# A minibinder for a Clostridium macro domain, change by change

The target is a macro domain-containing protein from Clostridium, and the sequence shown may be just one domain of it.

Target sequence: MELIEKKMNLFEVDDKYYLAHCISADCTTDSRSMGRGIVVEFNKRFDMKNKIREFYGKTTVKIGDVALIGRVFNLITKGKYYGKPTYLSFSIMLEELKSQVVENNIKYLAIPKIGCGLDRLSWGRVREMIKETFQDVDIKILVCSL

The binder is a helical minibinder of 77 residues.

Starting sequence: SRRARYEKKRAQLARVAKMFYTEDQQRQILAAMEQYQKFAERGQPAQGDQYVRRALGGFASDADLDELIDHFADVNQ

The site centres on a target helix that presents the hydrophobic side chains of Y87, L88 and I92 among the small serines S89 and S91. Further along, the same helix turns polar and acidic at E95, E96 and S99. Nearby target loops hold T59, T60, K62, I63 and T86.

In the starting design, the binder's helix 1 runs along this surface, with K8, Q12 and R15 at the acidic end and V16 and F20 on the hydrophobic part. From the binder's helix 4, D64 and E67 rest against target L88.

Every structure and every effect on binding described here is computed rather than measured. Each design is compared with its parent, the best sequence up to that point.

## Helices 1 and 4 along the target's helix

The sequence containing Q12S and Y21Q is predicted to bind far more loosely than its parent, the starting design. In the parent, binder Q12 lies against target E95 and hydrogen-bonds to target E96 and S99, while binder Y21, in the loop after helix 1, only grazes target L88. The variant cannot be placed on the target with confidence. Serine may be too short to reach glutamine's partners, but the effects of the two changes cannot be separated. Neither is kept.

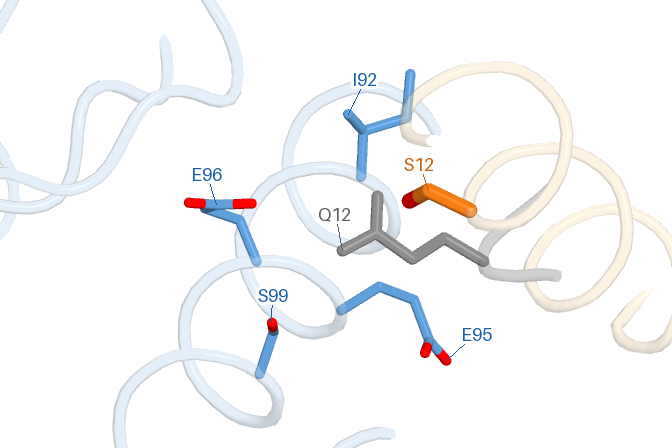
The Q12S change, with the old side chain in gray, the new one in orange, and target I92, E95, E96 and S99 in blue. Throughout, dashed lines are the polar contacts of just the one model drawn; some don't hold up in repeat predictions, and the text doesn't count them.

Benchmarked against the parent, the D64F variant ranks far lower for predicted binding. Binder D64, in helix 4, packs against target L88, and with phenylalanine there the model finds no reliable bound arrangement. An aromatic ring is often a good partner for leucine, so a plausible reading is that this position lacks room for one.

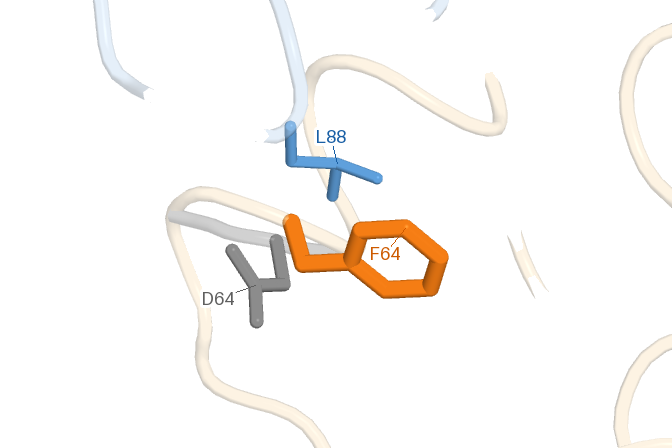
D64F beside target L88, with the variant laid onto the parent's pose.

The short version for F20Y with A73S: much worse predicted binding. Binder F20, in helix 1, nestles against target Y87, L88 and S91, whereas binder A73, in helix 4, just brushes target K62. The variant's placement is too uncertain to give new contacts. Tyrosine's added hydroxyl could be costly to bury in a snug, largely nonpolar spot, though A73S may also contribute. The parent stays.

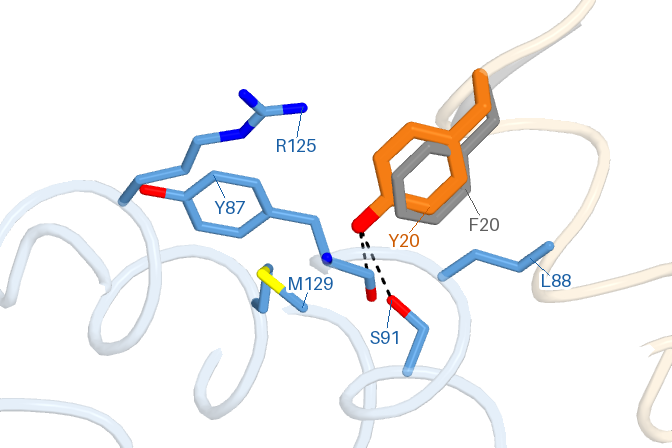
F20Y among target Y87, L88, S91, R125 and M129.

## The middle of helix 1

Consider V16H, which is predicted to worsen binding greatly. Binder V16 sits at the centre of the interface, against target S91, I92 and E95. With histidine, no dependable complex emerges. The ring is both larger and more polar than valine, and either property could disturb close packing between helices.

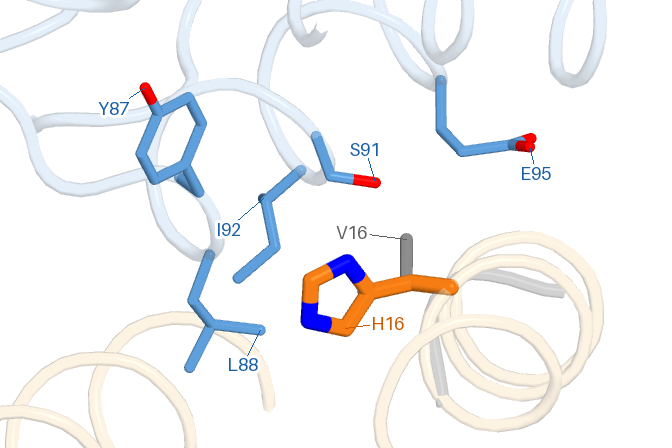
V16H laid onto the parent's pose, near target Y87, L88, S91, I92 and E95.

The sequence containing Q12Y and V16M is expected to hold the target far more loosely. The parent's hydrogen bonds from Q12 and its packing through V16 give way to a model with no well-defined docking. Both changes add bulk, a turn apart on the same face of the binder's helix 1, so they may prop it away from the target. Their individual shares are unknown.

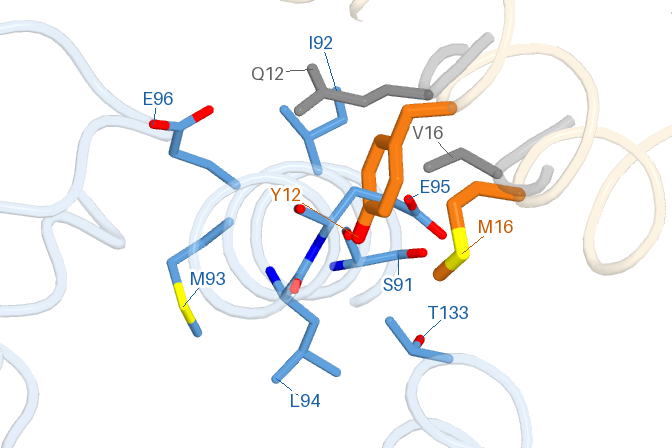
Q12Y and V16M laid onto the parent's pose, with target residues including S91, I92, E95 and E96.

Set against the parent, the V16L variant ranks far lower for computed binding. Valine's fit against target S91, I92 and E95 has no trustworthy counterpart in the new model. Leucine is also hydrophobic and only a carbon larger, but it branches further from the backbone. Together with the histidine and methionine designs, this suggests that position 16 is limited by size and shape. The starting design is still the parent.

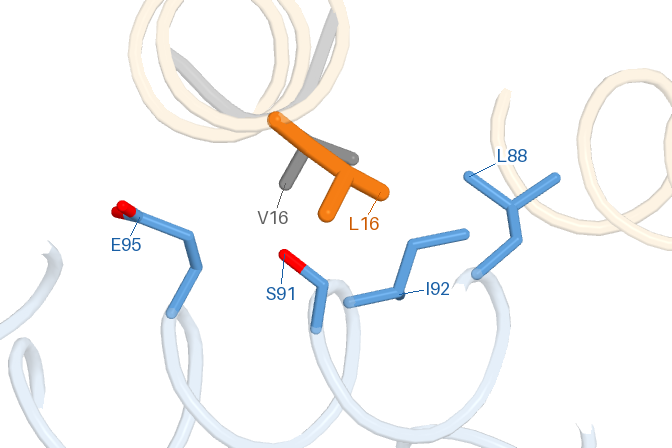
V16L laid onto the parent's pose, facing target L88, S91, I92 and E95.

## Helix 4 and the rest of the fold

The short version for E67A: much better predicted binding. Binder E67, in helix 4, lies against target L88 and S89, while alanine touches only S89. Elsewhere, binder D64 gains packing and a hydrogen bond with target T86, and binder K8 gains a hydrogen bond to target S99 while losing its salt bridge to target E103. Binder Q12 gives up its bond to target S99, and binder M19 leaves target E132.

A charged carboxylate is costly to shield from water beside a leucine. Removing it may relieve that cost and let the binder settle differently, and alanine also suits a helix. E67A is carried forward in the new parent.

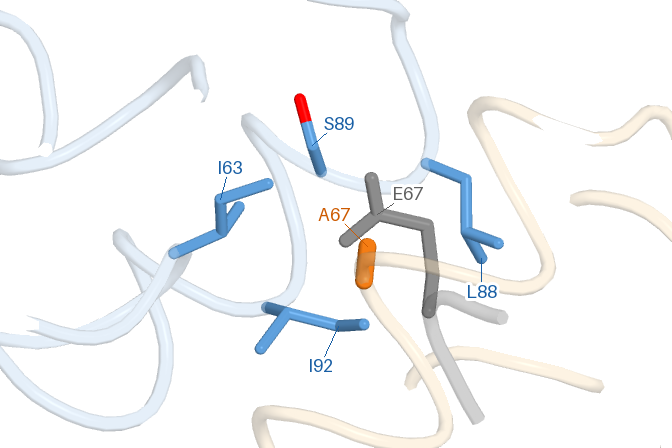
E67A with target I63, L88, S89 and I92.

Consider K38R, which leaves predicted binding about where it was. Position 38 is in the binder's helix 2, and neither lysine nor arginine makes a lasting contact with the target. A swap that preserves charge away from the interface has little to act on, and it is not kept.

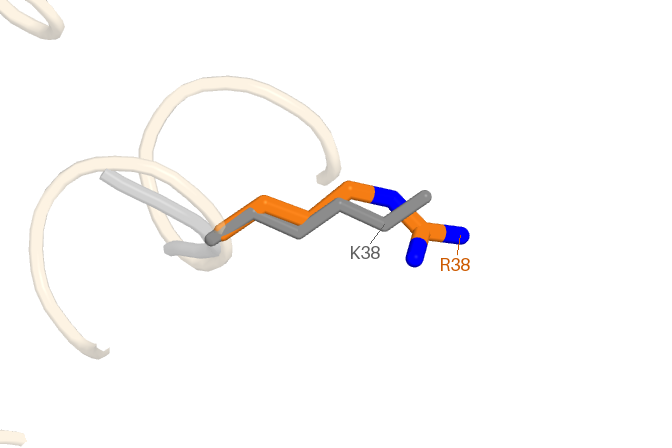
K38R, with no target residue close enough to be drawn.

The sequence containing V16L and D64Y is modelled as binding far more loosely. In the parent, binder V16 packs against target S91 and I92, and binder D64 touches target T86 and L88, with a hydrogen bond to T86. The variant has no convincing bound position. V16L alone and a ring at position 64 each fared badly in the starting design, so either change could be responsible. Having A67 does not rescue the pair.

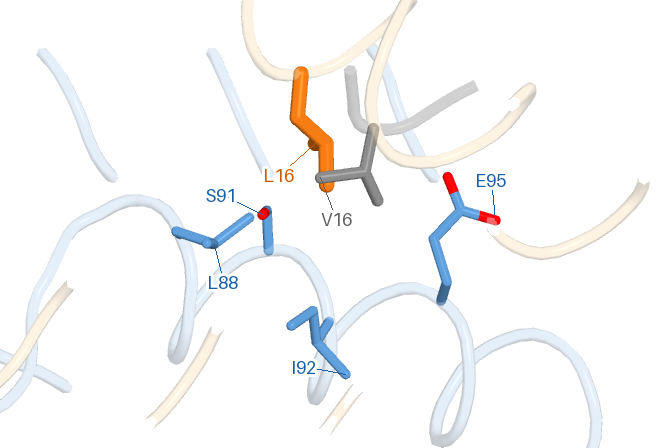
V16L with target L88, S91, I92 and E95.

## The polar end of helix 1

Benchmarked against the parent, the K8L variant ranks lower for predicted binding. Binder K8 forms a salt bridge with target E96 and a hydrogen bond with target S99. Leucine can form neither and finds no stable contact of its own. Binder Q12 regains its hydrogen bond to target S99, but that apparently does not make up for losing a positive charge beside this acidic surface.

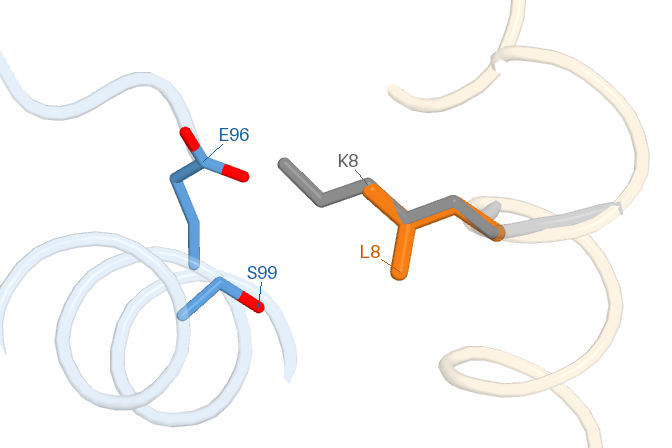
K8L opposite target E96 and S99.

The short version for Q12N: worse predicted binding. Binder Q12 rests on target E95, whereas asparagine, one methylene shorter, makes no persistent contact. Binder K8 also loses its links to target E96 and S99, and binder R15 is no longer near the like-charged target K98. Since the amide group is retained, reach seems to matter, perhaps in keeping this end of the helix seated.

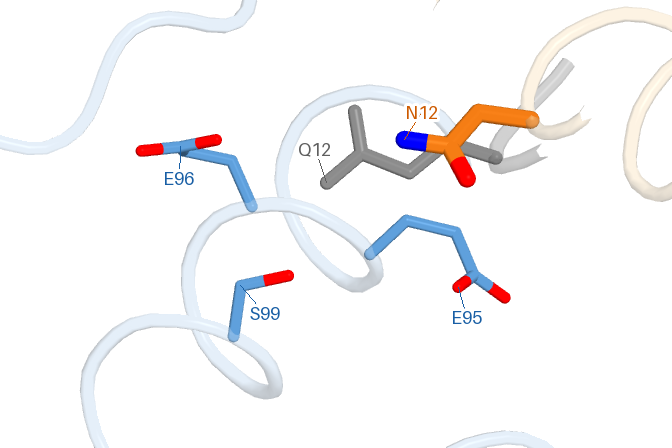
Q12N near target E95, E96 and S99.

Consider Q12H, which is expected to weaken binding sharply. Histidine still lies against target E95, as glutamine does, and binder F20 gains a contact with target R125. However, binder K8 again loses its bonds to target E96 and S99, and binder R15 again parts from target K98. The ring may shift the helix, although the contacts do not explain why the drop exceeds that for asparagine. The parent keeps both K8 and Q12.

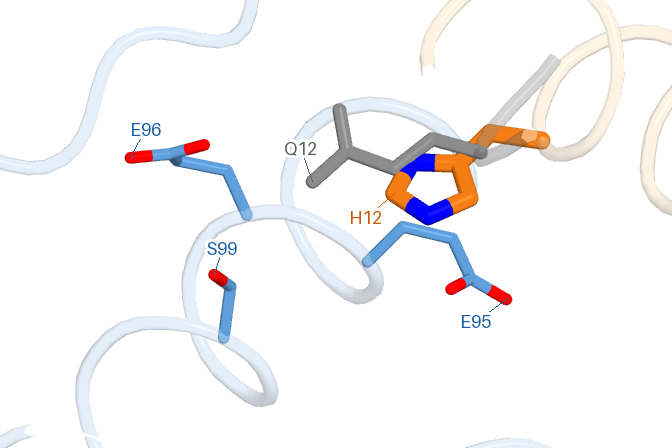
Q12H near target E95, E96 and S99.

## The binder's C-terminal region and the target's loops

The sequence containing V75P is predicted to bind more tightly. Binder V75, at the end of helix 4, has no regular contact with the target, and proline only skims target T59 and T60. Such light contact hardly explains the gain. Proline restricts the backbone and tends to end helices, so it may shape the binder's tail to suit the neighbouring target loop. V75P joins E67A in the parent.

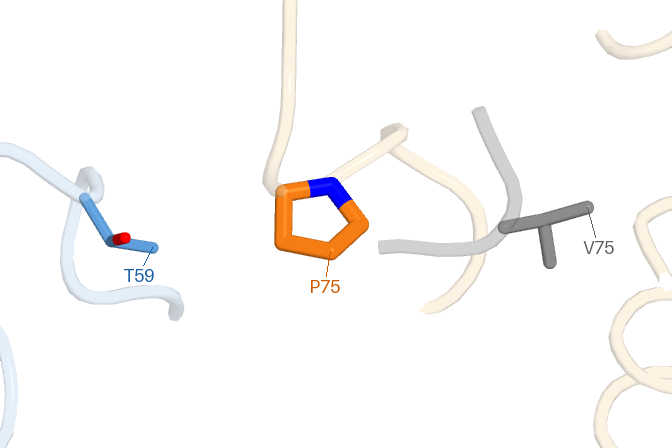
V75P near target T59, with the old binder laid onto the new pose.

Compared with this parent, the D66M variant ranks about equally for predicted binding. Binder D66, in helix 4, scarcely reaches target I63, while methionine packs against it. The hydrophobic pairing is reasonable, but its benefit may be offset by the cost of ordering a flexible side chain. An added contact need not improve a design, and D66 stays.

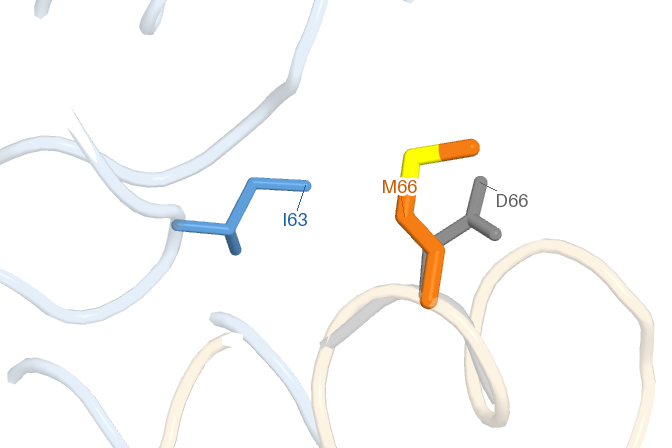
D66M beside target I63.

The short version for D64N with D74S: better predicted binding. Like aspartate, binder N64 hydrogen-bonds to target T86 and packs against target T86 and L88. Binder position 74 only grazes target K62, before and after. In the binder's helix 1, K9 gains a salt bridge to target E96, while V16 loses contact with target E95.

Each change removes a negative charge from helix 4, and asparagine does so while keeping nearly the same shape, which may suit the target's leucine. Neither is tried alone, so the credit belongs to the pair, and both are carried forward.

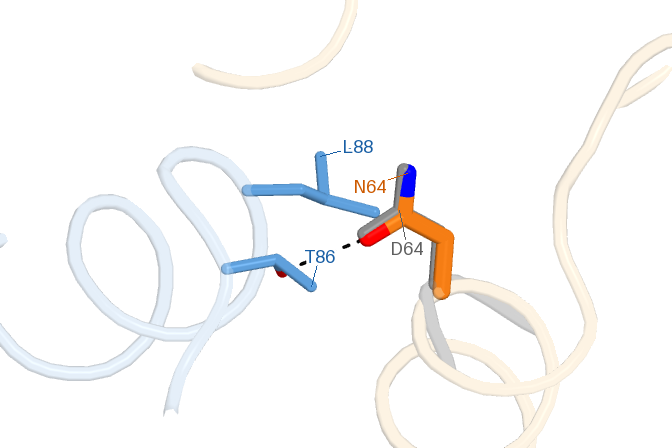
D64N with target T86 and L88.

Consider Q77D, which leaves computed binding essentially alone. Q77, the binder's terminal residue, lies against target K62, and the shorter aspartate hardly touches it. The opposite charges form no salt bridge, and the one between binder K9 and target E96 is lost. That loss has little apparent cost, which cautions against giving the K9 bridge much weight. The change is not kept.

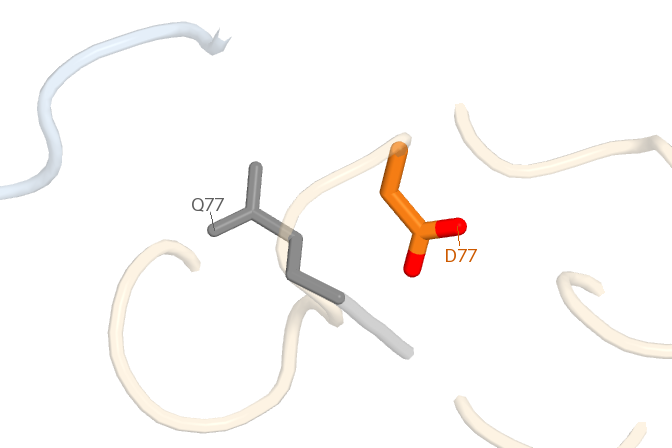
Q77D, with the old binder laid onto the new pose and no target residue close enough to be drawn.

The sequence containing Q77M is predicted to bind about as tightly as the parent. Methionine rests against target K62 just as binder Q77 does. With amide, acidic and hydrophobic side chains all faring alike, this terminal position appears to contribute little, and Q77 stays.

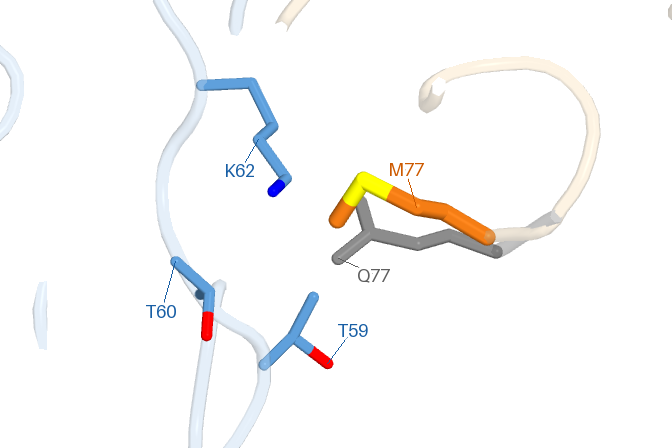
Q77M with target T59, T60 and K62.

## The whole interface

The best design overall carries D64N, E67A, D74S and V75P. It ranks far above the starting design for predicted binding, and its interface is modelled with confidence.

Final sequence: SRRARYEKKRAQLARVAKMFYTEDQQRQILAAMEQYQKFAERGQPAQGDQYVRRALGGFASDANLDALIDHFASPNQ

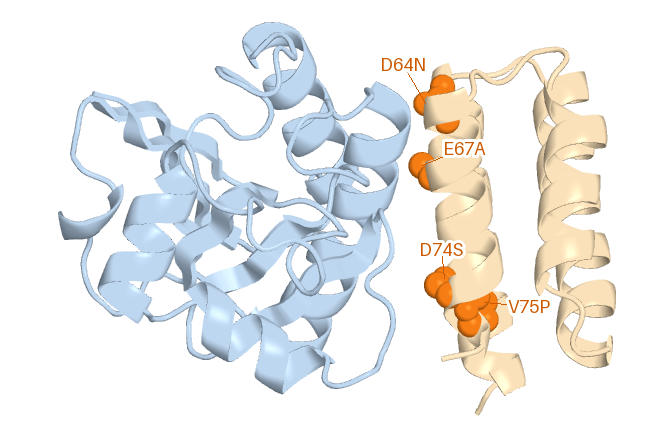
The final complex, with the target in pale blue, the binder in pale orange and the side chains that differ from the start as orange spheres.

The predictions favor a closely fitted hydrophobic centre, with a compact valine at binder position 16 against target S91 and I92, and phenylalanine at position 20 against target Y87, L88 and S91. Binder Y21, L68 and H71 add packing around them, though none is varied alone. At the target's acidic E95 and E96, the predictions favor long polar or positive binder side chains: lysine at position 8 and glutamine at position 12, accompanied by a salt bridge from the untested R15.

On the binder's helix 4, they favor small, neutral residues facing target T86, L88 and S89. Alanine at position 67 is the clearest case, while asparagine at 64 is supported only together with serine at 74. Proline is preferred at binder position 75, and positions 38, 66 and 77 are indifferent to the changes tried.

The predictions argue against larger side chains at binder position 16, aromatic rings at 64, glutamate at 67, leucine in place of the charge at 8, and shorter or ring-shaped replacements at 12. Tyrosine at 20 is also suspect, although it is tried only alongside another change.